Side-chain replacements in an antibody Fv directed at a lactoylglutathione lyase family enzyme

The starting design is an antibody Fv set against helices and adjoining loops of a catechol 2,3-dioxygenase-like lactoylglutathione lyase family enzyme from Gammaproteobacteria. All structures and changes in binding described here come from computation, not experiment. Residues are numbered sequentially along each chain, not by an antibody convention.

Target: MISRIDHIVLTVADIEQSVQFYVKVLGMEEVTFGNGRRAVKFGNQKINFQTIGQELRNHSLEGSGDLCLITNWKLEDVIAHLESNQVNLLEGPVEKSGANGMITSIYFNDLDNNLVEVSRYIDQEQSDL

Starting design: VH: QVQLQESGPGLVAPSQSLSITCTVSGFSLTNNNVNWVRQPPGKGLEWLGMITYTGRTYYNSALKSRLSISKDNSKSQVFLKMNSLHTDDTARYYCARVNYGAMDYWGQGTTLTVSS VL: DIVLTQSPASLSASVGETVTITCRASGNIKYDLAWYQQKQGKSPQLLVYYASFLADGVPSRFSGSGSGTQYSLKINSLQPEDFGSYYCQHHDDKSITFGGGTKLEIK

In silico complex, binder last:
């Protein structure tokens, strides 16, 4: 029935600044769609943004996000990239359980205190989706 | 509780070297960058340099030849060394934690007077 | 290297007034700008990061704005504790630069 997440929506204080943060810090691709709405894309998925109350049906608050993102980069290269953008780590590298087996994860906050986990599967044979 | 505290010699003669220690608590030096900033009496803020959580160092280009920053992660200490002191180096010296390129927590600072 | 020009260098205002301090960068700094308050004899305190995000515990009467080369700190309804010096600051991957400061004094 359901195969994957197509997109999620984060509630943020400033949409354009969040787009630039995710582009600069996580290497995502900026996207403009609809009537000038801004988002970021990665792989076959995207993150849309709203400000509080903009989408009346979306009750999420600033800082409600908690995302685990998978990278094909070596984690030391992700850490160096975060460091060059002066983004501190909250935790990691540390072993955690992912959806498809064990992962090594690092954690940080975005500008709205959403939790961002960036992970790589420990056993690449388990990560051959 | 995030805290930073500077300790240094207070008074130093010209041409000698400065060593200041920043002791941190409430966060790990393996996850956080630390800046050094100084402020001469009655003047503005001047960035001196940074040590990153992986141990890379960056310095104010005007002062680079005289500065050295190092750390001991296990002791939660960051060290600032400055050689060949001049009276113009008289200032209050701060260490501060960096996140998003901004210094969200500062030490109280320690005053250095360079006087013959 | 980016140069930050703060204006005004000093400003007198009364409690209850609204003031705006500006910071002009010599090139596009893409929101990589912070604002600090420093009361006399105290360490600087972060007010705003990433141009418009308030630091924890900062009253909502403070706001940051701007883009490109032009950034502002606005203080609505000045309180007695708001008098002091204000600094803008830019960063890139290897360096940090401060503006020259703005002294806010009680009229």
């Amino acid at each position: 029935m359901i195969s994957r997440i197509d997109h999620i929506v984060l509630t943020v204080a400033d949409i354009e600044q969040s787009v630039q943060f995710y582009v600069k810090v996580l290497g995502m691709e900026e996207v403009t769609f609809g009537n000038g709405r801004r988002a970021v894309k990665f792989g076959n998925q995207k993150i849309n943004f709203q400000t509080i109350g903009q989408e009346l049906r979306n009750h999420s608050l600033e800082g409600s996000g908690d995302l685990c993102l998978i990278t094909n980069w070596k984690l030391e290269d992700v850490i160096a990239h975060l460091e060059s953008n002066q983004v501190n780590l909250l935790e990691g590298p540390v072993e955690k359980s992912g959806a498809n087996g064990m992962i090594t994860s690092i954690y940080f906050n975005d500008l709205d205190n959403n939790l961002v986990e960036v992970s790589r599967y420990i056993d690449q044979e388990q990560s051959d989706l | 509780q995030v805290q930073l505290q500077e300790s240094g010699p207070g008074l130093v003669a010209p041409s000698q070297s400065l060593s200041i220690t920043c002791t941190v608590s409430g966060f790990s030096l393996t996850n956080n960058n630390v800046n050094w900033v100084r402020q001469p009496p009655g003047k503005g803020l001047e960035w001196l340099g940074m040590i990153t959580y992986t141990g890379r160092t960056y310095y104010n280009s005007a002062l680079k030849s005289r500065l050295s920053i190092s750390k001991d992660n296990s002791k939660s200490q960051v060290f600032l060394k400055m050689n060949s002191l001049h009276t113009d180096d008289t200032a209050r010296y701060y260490c501060a934690r960096v996140n998003y390129g901004a210094m969200d927590y500062w030490g109280q600072g320690t005053t250095l007077t360079v006087s013959s | 290297d980016i140069v930050l020009t703060q204006s005004p260098a000093s400003l007198s205002a009364s409690v209850g007034e609204t003031v705006t301090i500006t910071c002009r960068a010599s090139g596009n700094i893409k929101y990589d700008l912070a604002w600090y308050q420093q009361k006399q004899g105290k360490s600087p305190q972060l007010l705003v990061y990433y141009a418009s995000f308030l630091a924890d515990g900062v009253p909502s009467r403070f706001s940051g704005s701007g883009s490109g080369t032009q950034y502002s700190l606005k203080i609505n309804s000045l309180q007695p504790e708001d008098f002091g010096s204000y600094y803008c600051q830019h960063h890139d991957d290897k360096s940090i630069t401060f503006g020259g400061g703005t002294k806010l004094e009680i009229k």

The heavy-chain CDRs lie along target E83 to L89, where a helix runs into a loop, and heavy-chain Y100 reaches target F21, V87, D110 and L111. The light chain meets the helix bearing target Q17 and K24, as well as target S84, Q86 and L111. Each trial alters the best design so far, called the reference, and is compared with it.

Trial 1 makes the replacements heavy-chain R56->T and light-chain I96->T, whose original residues graze target E83 and Q86, respectively. Predicted affinity is essentially unchanged, and the reference stays. Heavy-chain T56 still brushes E83, while light-chain T96 has no steady contact. Both positions appear peripheral.

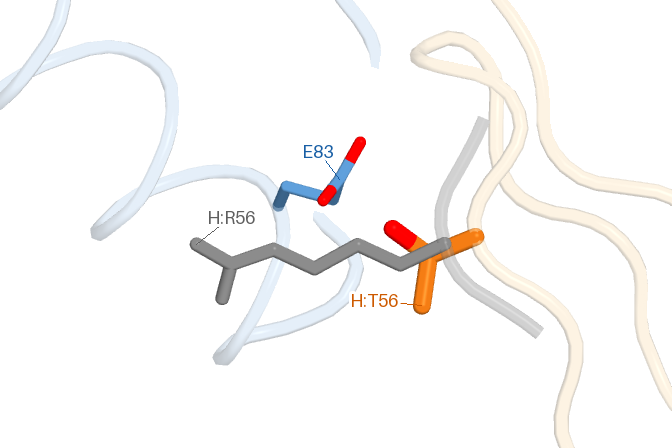
Heavy-chain R56->T beside target E83, with the old side chain gray, the new one orange and target residues blue. Throughout, dashed lines are the polar contacts of just the one model drawn; the text goes by what most predictions agree on, which may be fewer bonds.

Trial 2 pairs heavy-chain T54->V with light-chain H91->L. The threonine hydrogen-bonds to target E83 through both backbone and side chain, and the histidine rests on target Q86. The modelled interface deteriorates, so the pair is dropped. Both new residues keep the packing, but valine makes neither hydrogen bond. Removing a hydroxyl beside a carboxylate is a plausible cost, although the leucine may contribute.

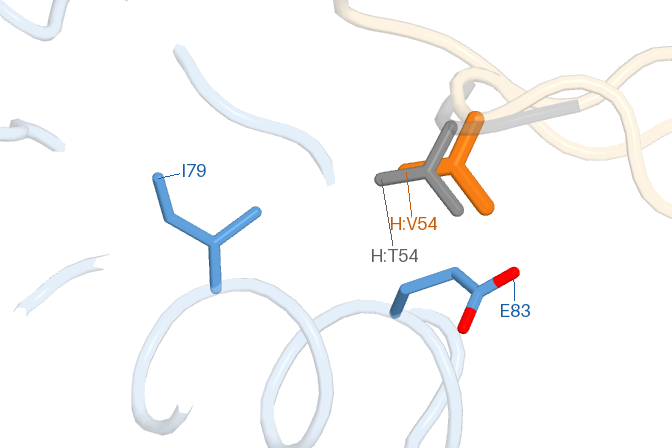
Heavy-chain T54->V with target I79 and E83.

Trial 3 introduces heavy-chain N31->G and light-chain Y50->F. The asparagine lies against target L89 and shares a backbone hydrogen bond with it; the tyrosine contacts target Q17 and L111. Predicted affinity holds level, and the reference is retained. Glycine keeps the backbone bond without the packing, while phenylalanine adds target Q20 and F21. Loss and gain may offset each other.

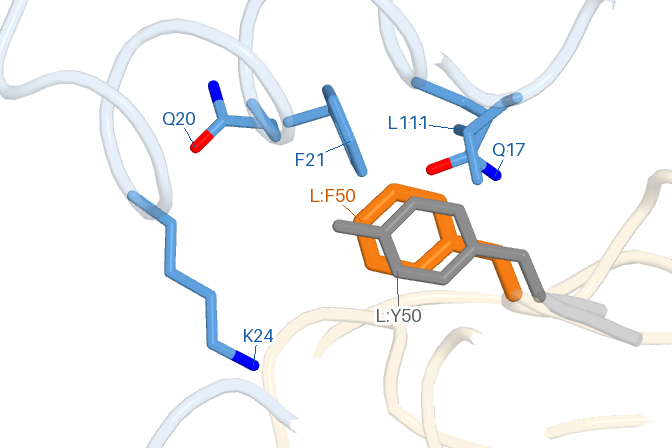
Light-chain Y50->F with target Q17, Q20, F21, K24 and L111.

In trial 4, heavy-chain T52->K replaces a hydrogen-bond partner of target E83, and light-chain H91->F changes the ring against target Q86. Predicted affinity is higher, and this design becomes the reference. Lysine bonds to the backbone of E83, with no salt bridge. Phenylalanine stays on Q86, and light-chain Y50 gains packing with target F21. The larger nonpolar ring may fit better, but neither replacement is tested alone.

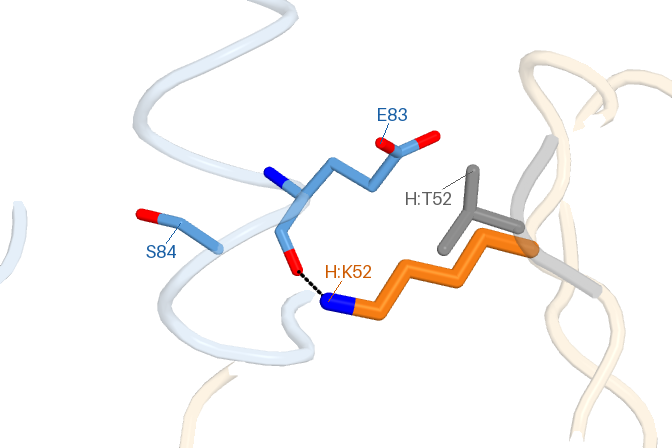
Heavy-chain T52->K with target E83 and S84.

Trial 5 combines heavy-chain N31->Q, at the contact with target L89, and heavy-chain K52->G, which removes the lysine lying on target E83. The modelled interface improves, and both are carried forward. Glutamine keeps the L89 contacts and reaches the backbone of target L90. Glycine hardly meets E83, but heavy-chain N33 now bonds to that residue's backbone and heavy-chain Y53 contacts target I79. Longer reach at 31 and extra room at 52 may both help.

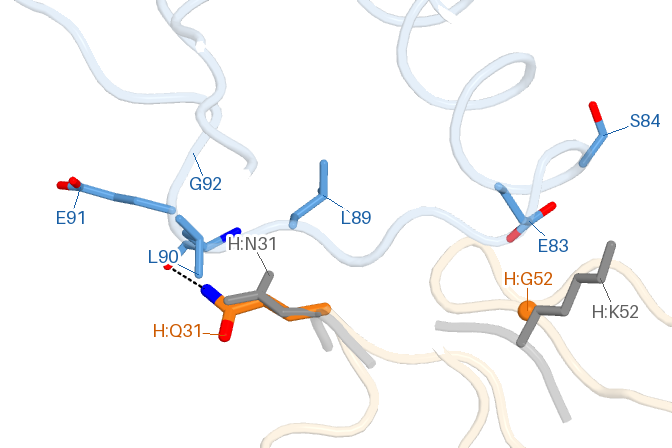
Heavy-chain N31->Q and K52->G with target E83, S84 and L89 to G92.

Trial 6 tests heavy-chain T54->D and R56->S. The threonine is hydrogen-bonded to target E83, which the arginine only skims. Predicted affinity is lower, leaving the reference in place. Aspartate keeps the backbone bond but puts a negative charge beside E83, and heavy-chain Y58 loses its own bond to that glutamate. Repulsion and the missing hydroxyl are likely causes, since serine remains as marginal as the arginine.

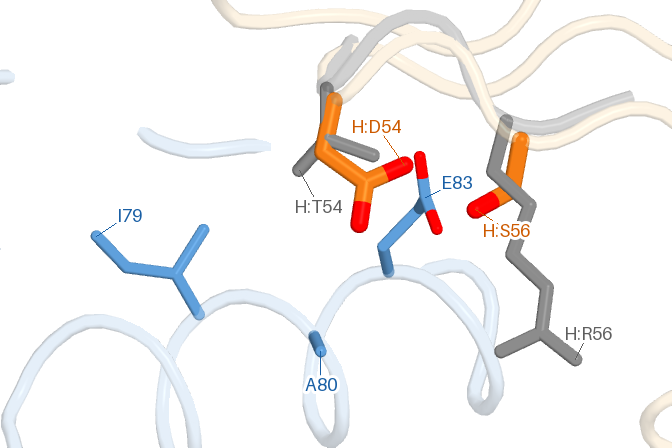
Heavy-chain T54->D and R56->S with target I79, A80 and E83.

Trial 7 makes light-chain D32->Y and D92->L. The first aspartate forms a salt bridge with target K24; the second lightly touches target S84 and Q86. The modelled interface is no better or worse, and neither is kept. Tyrosine lies against K24, and leucine finds no steady partner. Packing along the lysine may compensate for the lost charge pair.

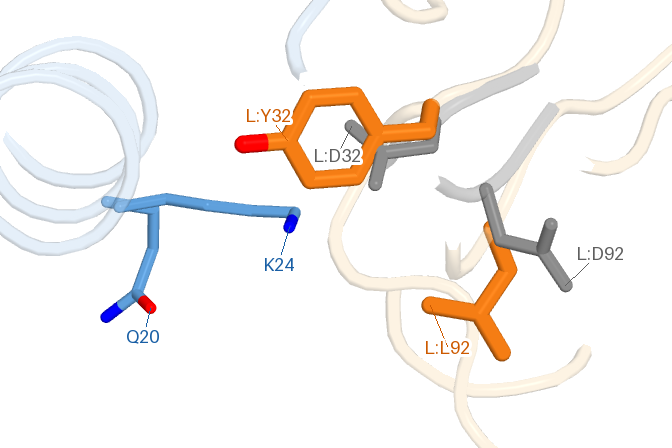
Light-chain D32->Y and D92->L with target Q20 and K24.

Trial 8 applies heavy-chain Y53->W and R97->Y. Y53 packs against target I79, L82, E83 and L89 and bonds to the backbone of E83 and V87, whereas R97 scarcely reaches target N88. Predicted affinity is much lower, and the design is set aside. Tryptophan loses L82 and the bond to the E83 backbone, while the new tyrosine bonds to N88. The indole may fit poorly, or the arginine may support CDR-H3 in a way that target contacts do not reveal.

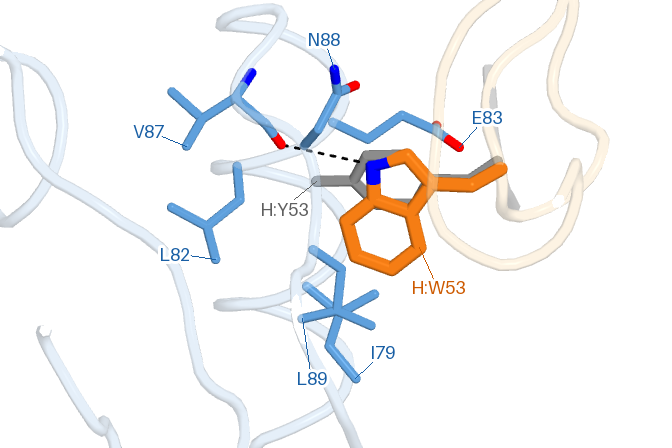
Heavy-chain Y53->W with target I79, L82, E83 and V87 to L89.

In trial 9, heavy-chain Y53->M alters the same site around target I79, L82, E83 and L89, and light-chain Y31->W replaces a ring lying on target E16, Q17 and Q20. The modelled interface improves, giving a new reference. Methionine keeps all four packing partners but gives up the bonds to the target backbone. Heavy-chain T54 gains target I79 and A80, and heavy-chain Q31 bonds to the backbone of target G92. Tryptophan covers the same three helix residues. A flexible nonpolar side chain and a broader ring could each improve the fit.

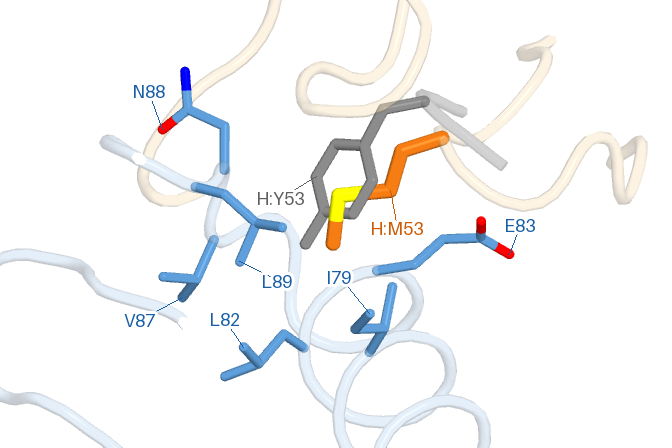
Heavy-chain Y53->M with target I79, L82, E83 and V87 to L89.

Trial 10 makes heavy-chain M53->Y, at the patch around target L82, and light-chain W31->L, over target E16, Q17 and Q20. Predicted affinity falls, and the reference stands. Tyrosine recovers its bonds to the target backbone but misses L82, and heavy-chain T54 loses target I79 and A80. Leucine reaches only Q17. Packing seems to outweigh those hydrogen bonds, though both positions change at once.

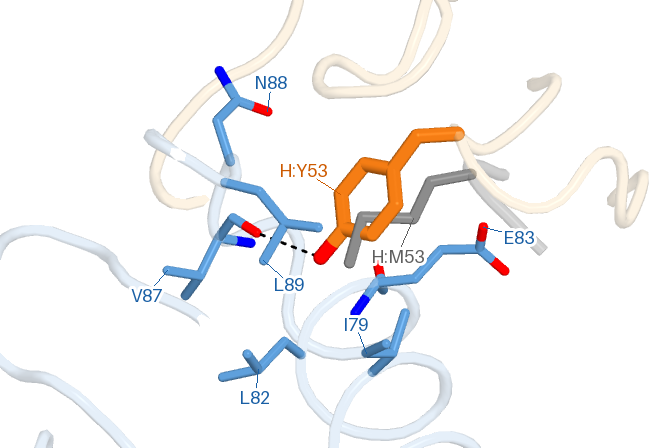
Heavy-chain M53->Y with target I79, L82, E83 and V87 to L89.

Trial 11 lengthens two side chains by one carbon: heavy-chain N32->Q, which bonds to and rests on target N88, and light-chain D93->E, at the edge of target S84. The modelled interface deteriorates, so both are discarded. The new residues make the same contacts, and only the packing of heavy-chain T54 on target I79 disappears. The contacts do not clearly explain this result.

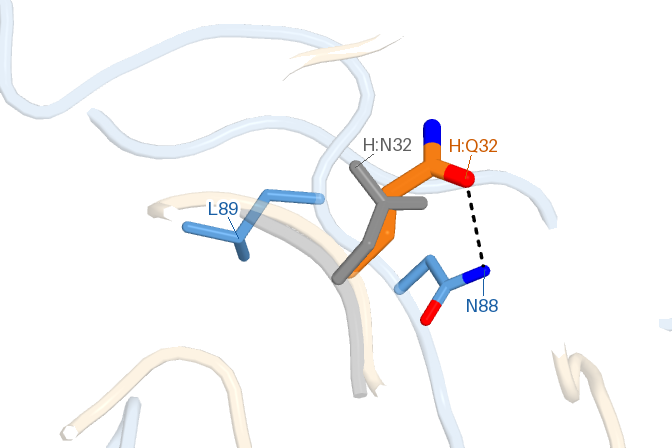
Heavy-chain N32->Q with target N88 and L89.

Trial 12 brings in heavy-chain N33->T and light-chain D32->I, replacing a hydrogen bond to the backbone of target E83 and the salt bridge with target K24. Predicted affinity barely moves, and the reference is kept. Threonine bonds to target N88 through its own backbone, isoleucine packs against K24, and heavy-chain Y58 leaves E83. Again the salt bridge appears replaceable by packing.

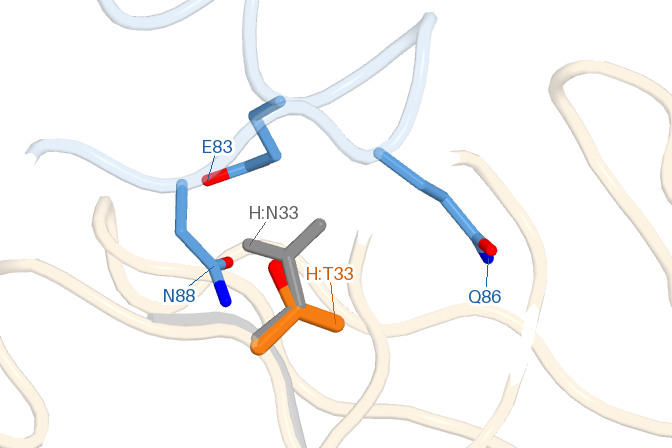
Heavy-chain N33->T with target E83, Q86 and N88.

Trial 13 couples heavy-chain R97->I, on the fringe of target N88, with light-chain F91->L, against target Q86. The result is lower predicted affinity, and neither is adopted. Isoleucine remains marginal, while leucine touches target N85 as well as Q86. Added contact evidently does not ensure a better fit; loss of the ring or the arginine could be responsible.

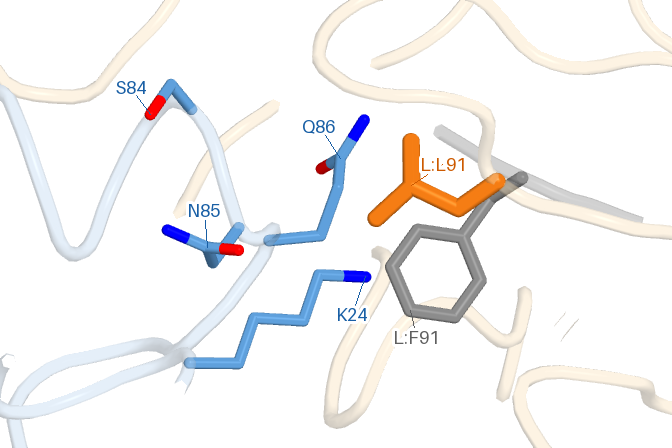
Light-chain F91->L with target K24 and S84 to Q86.

Trial 14 revisits these neighbors of target N88 and Q86 with heavy-chain R97->Y and light-chain F91->E. The modelled interface deteriorates sharply, and the reference remains. Tyrosine bonds to N88, and glutamate forms a salt bridge with target K24, but heavy-chain T54 loses target I79 and A80. Partly burying a charge may be costly. R97->Y also features in the large decline of trial 8, which makes it suspect without isolating it.

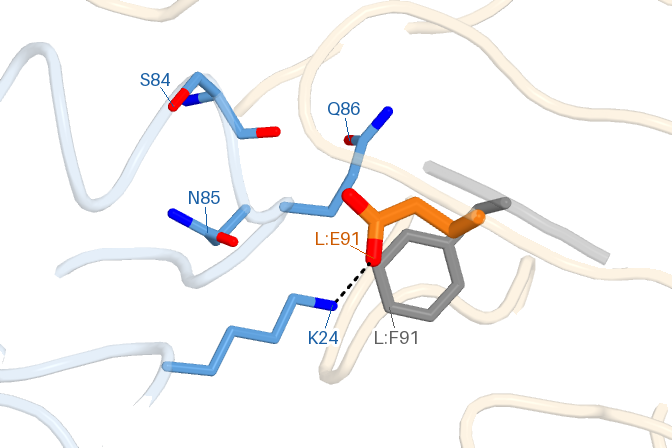
Light-chain F91->E with target K24 and S84 to Q86.

Trial 15 makes heavy-chain N33->H and G52->Y. The asparagine bonds to the backbone of target E83, which the glycine only just touches. Predicted affinity is far lower, and the pair is rejected. Histidine contacts target E83 and Q86 to N88, and tyrosine contacts E83 and Q86. Meanwhile heavy-chain M53 loses target L82 and its backbone bond to E83. The two rings probably crowd CDR-H2 out of position.

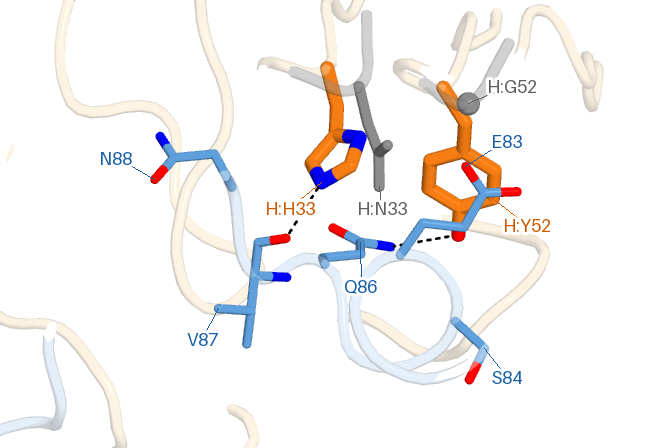
Heavy-chain N33->H and G52->Y with target E83, S84 and Q86 to N88.

Trial 16 introduces heavy-chain Y58->H and Y100->F. Y58 hydrogen-bonds to target E83; Y100 packs on target F21, D110 and L111 and bonds to the backbone of N109 and D110. The modelled interface is comparable, so the reference is unchanged. Histidine has no steady contact. Phenylalanine loses those two bonds but adds packing on target V87 and N109, suggesting that the ring matters more than its hydroxyl.

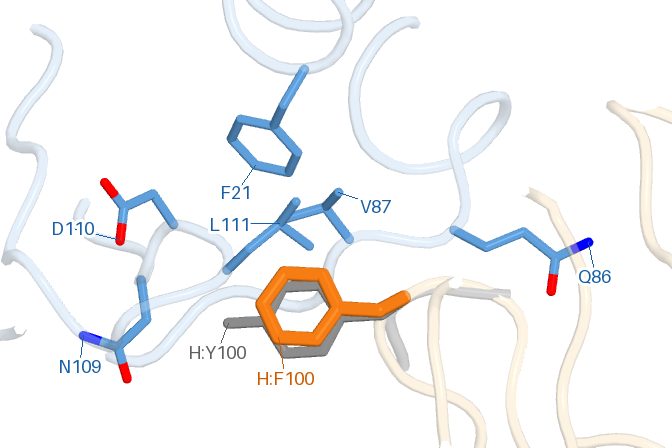
Heavy-chain Y100->F with target F21, Q86, V87 and N109 to L111.

Trial 17 makes light-chain W31->Q, over target E16, Q17 and Q20, and light-chain Y50->W, against target F21 and L111. Predicted affinity is lower, and the design is not kept. Glutamine bonds to Q17 but abandons E16 and Q20, while the new tryptophan adds Q20 and a backbone bond to Q17. As in trial 10, reduced cover of the helix by position 31 is a likely cost, though bulk at 50 may contribute.

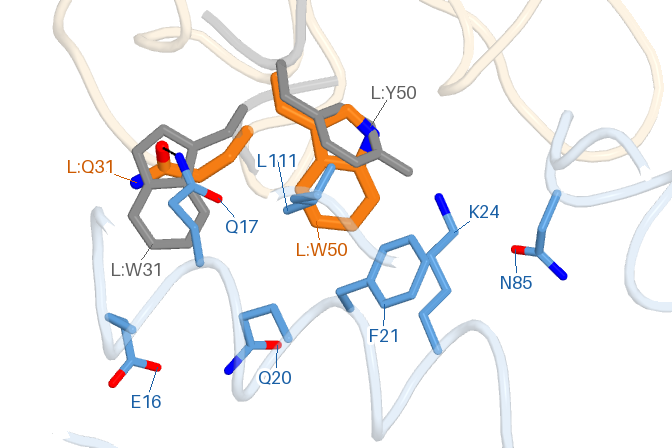
Light-chain W31->Q and Y50->W with target E16, Q17, Q20, F21, K24, N85 and L111.

The best design overall comes from trial 9. It carries heavy-chain N31->Q, T52->G and Y53->M with light-chain Y31->W and H91->F. Its predicted affinity is far higher than at the start, and its interface is modelled with confidence.

Final design: VH: QVQLQESGPGLVAPSQSLSITCTVSGFSLTQNNVNWVRQPPGKGLEWLGMIGMTGRTYYNSALKSRLSISKDNSKSQVFLKMNSLHTDDTARYYCARVNYGAMDYWGQGTTLTVSS VL: DIVLTQSPASLSASVGETVTITCRASGNIKWDLAWYQQKQGKSPQLLVYYASFLADGVPSRFSGSGSGTQYSLKINSLQPEDFGSYYCQHFDDKSITFGGGTKLEIK

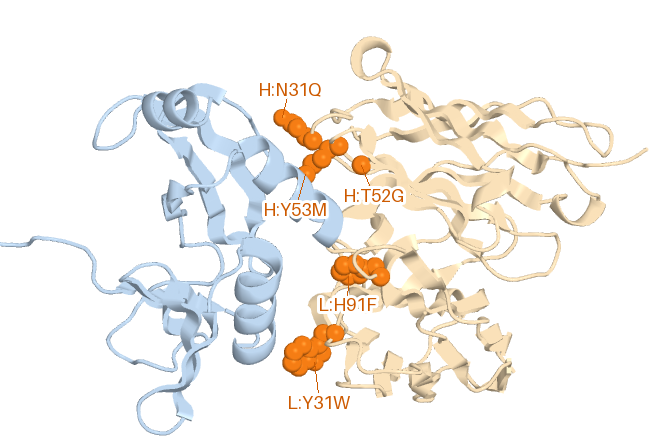
The whole final complex, with the target pale blue, the binder pale orange and side chains that differ from the start as orange spheres.

Because replacements come in pairs, individual preferences are inferences. Around target E83, the predictions favor glycine at heavy-chain 52, flexible nonpolar methionine at 53 against target I79, L82 and L89, and a threonine hydroxyl at 54. Along the following target loop, they favor glutamine at heavy-chain 31 to reach the backbone and asparagine at 32 for target N88. Aromatic rings suit heavy-chain 100 and light-chain 50 near target F21 and L111, light-chain 91 against target Q86, and light-chain 31 across target E16, Q17 and Q20. Target K24 accepts either a salt bridge or packing from light-chain 32. The predictions argue against a negative charge beside target E83, rings at heavy-chain 33 and 52 together, leucine or glutamate at light-chain 91, and replacing heavy-chain R97, despite its slight contact with the target.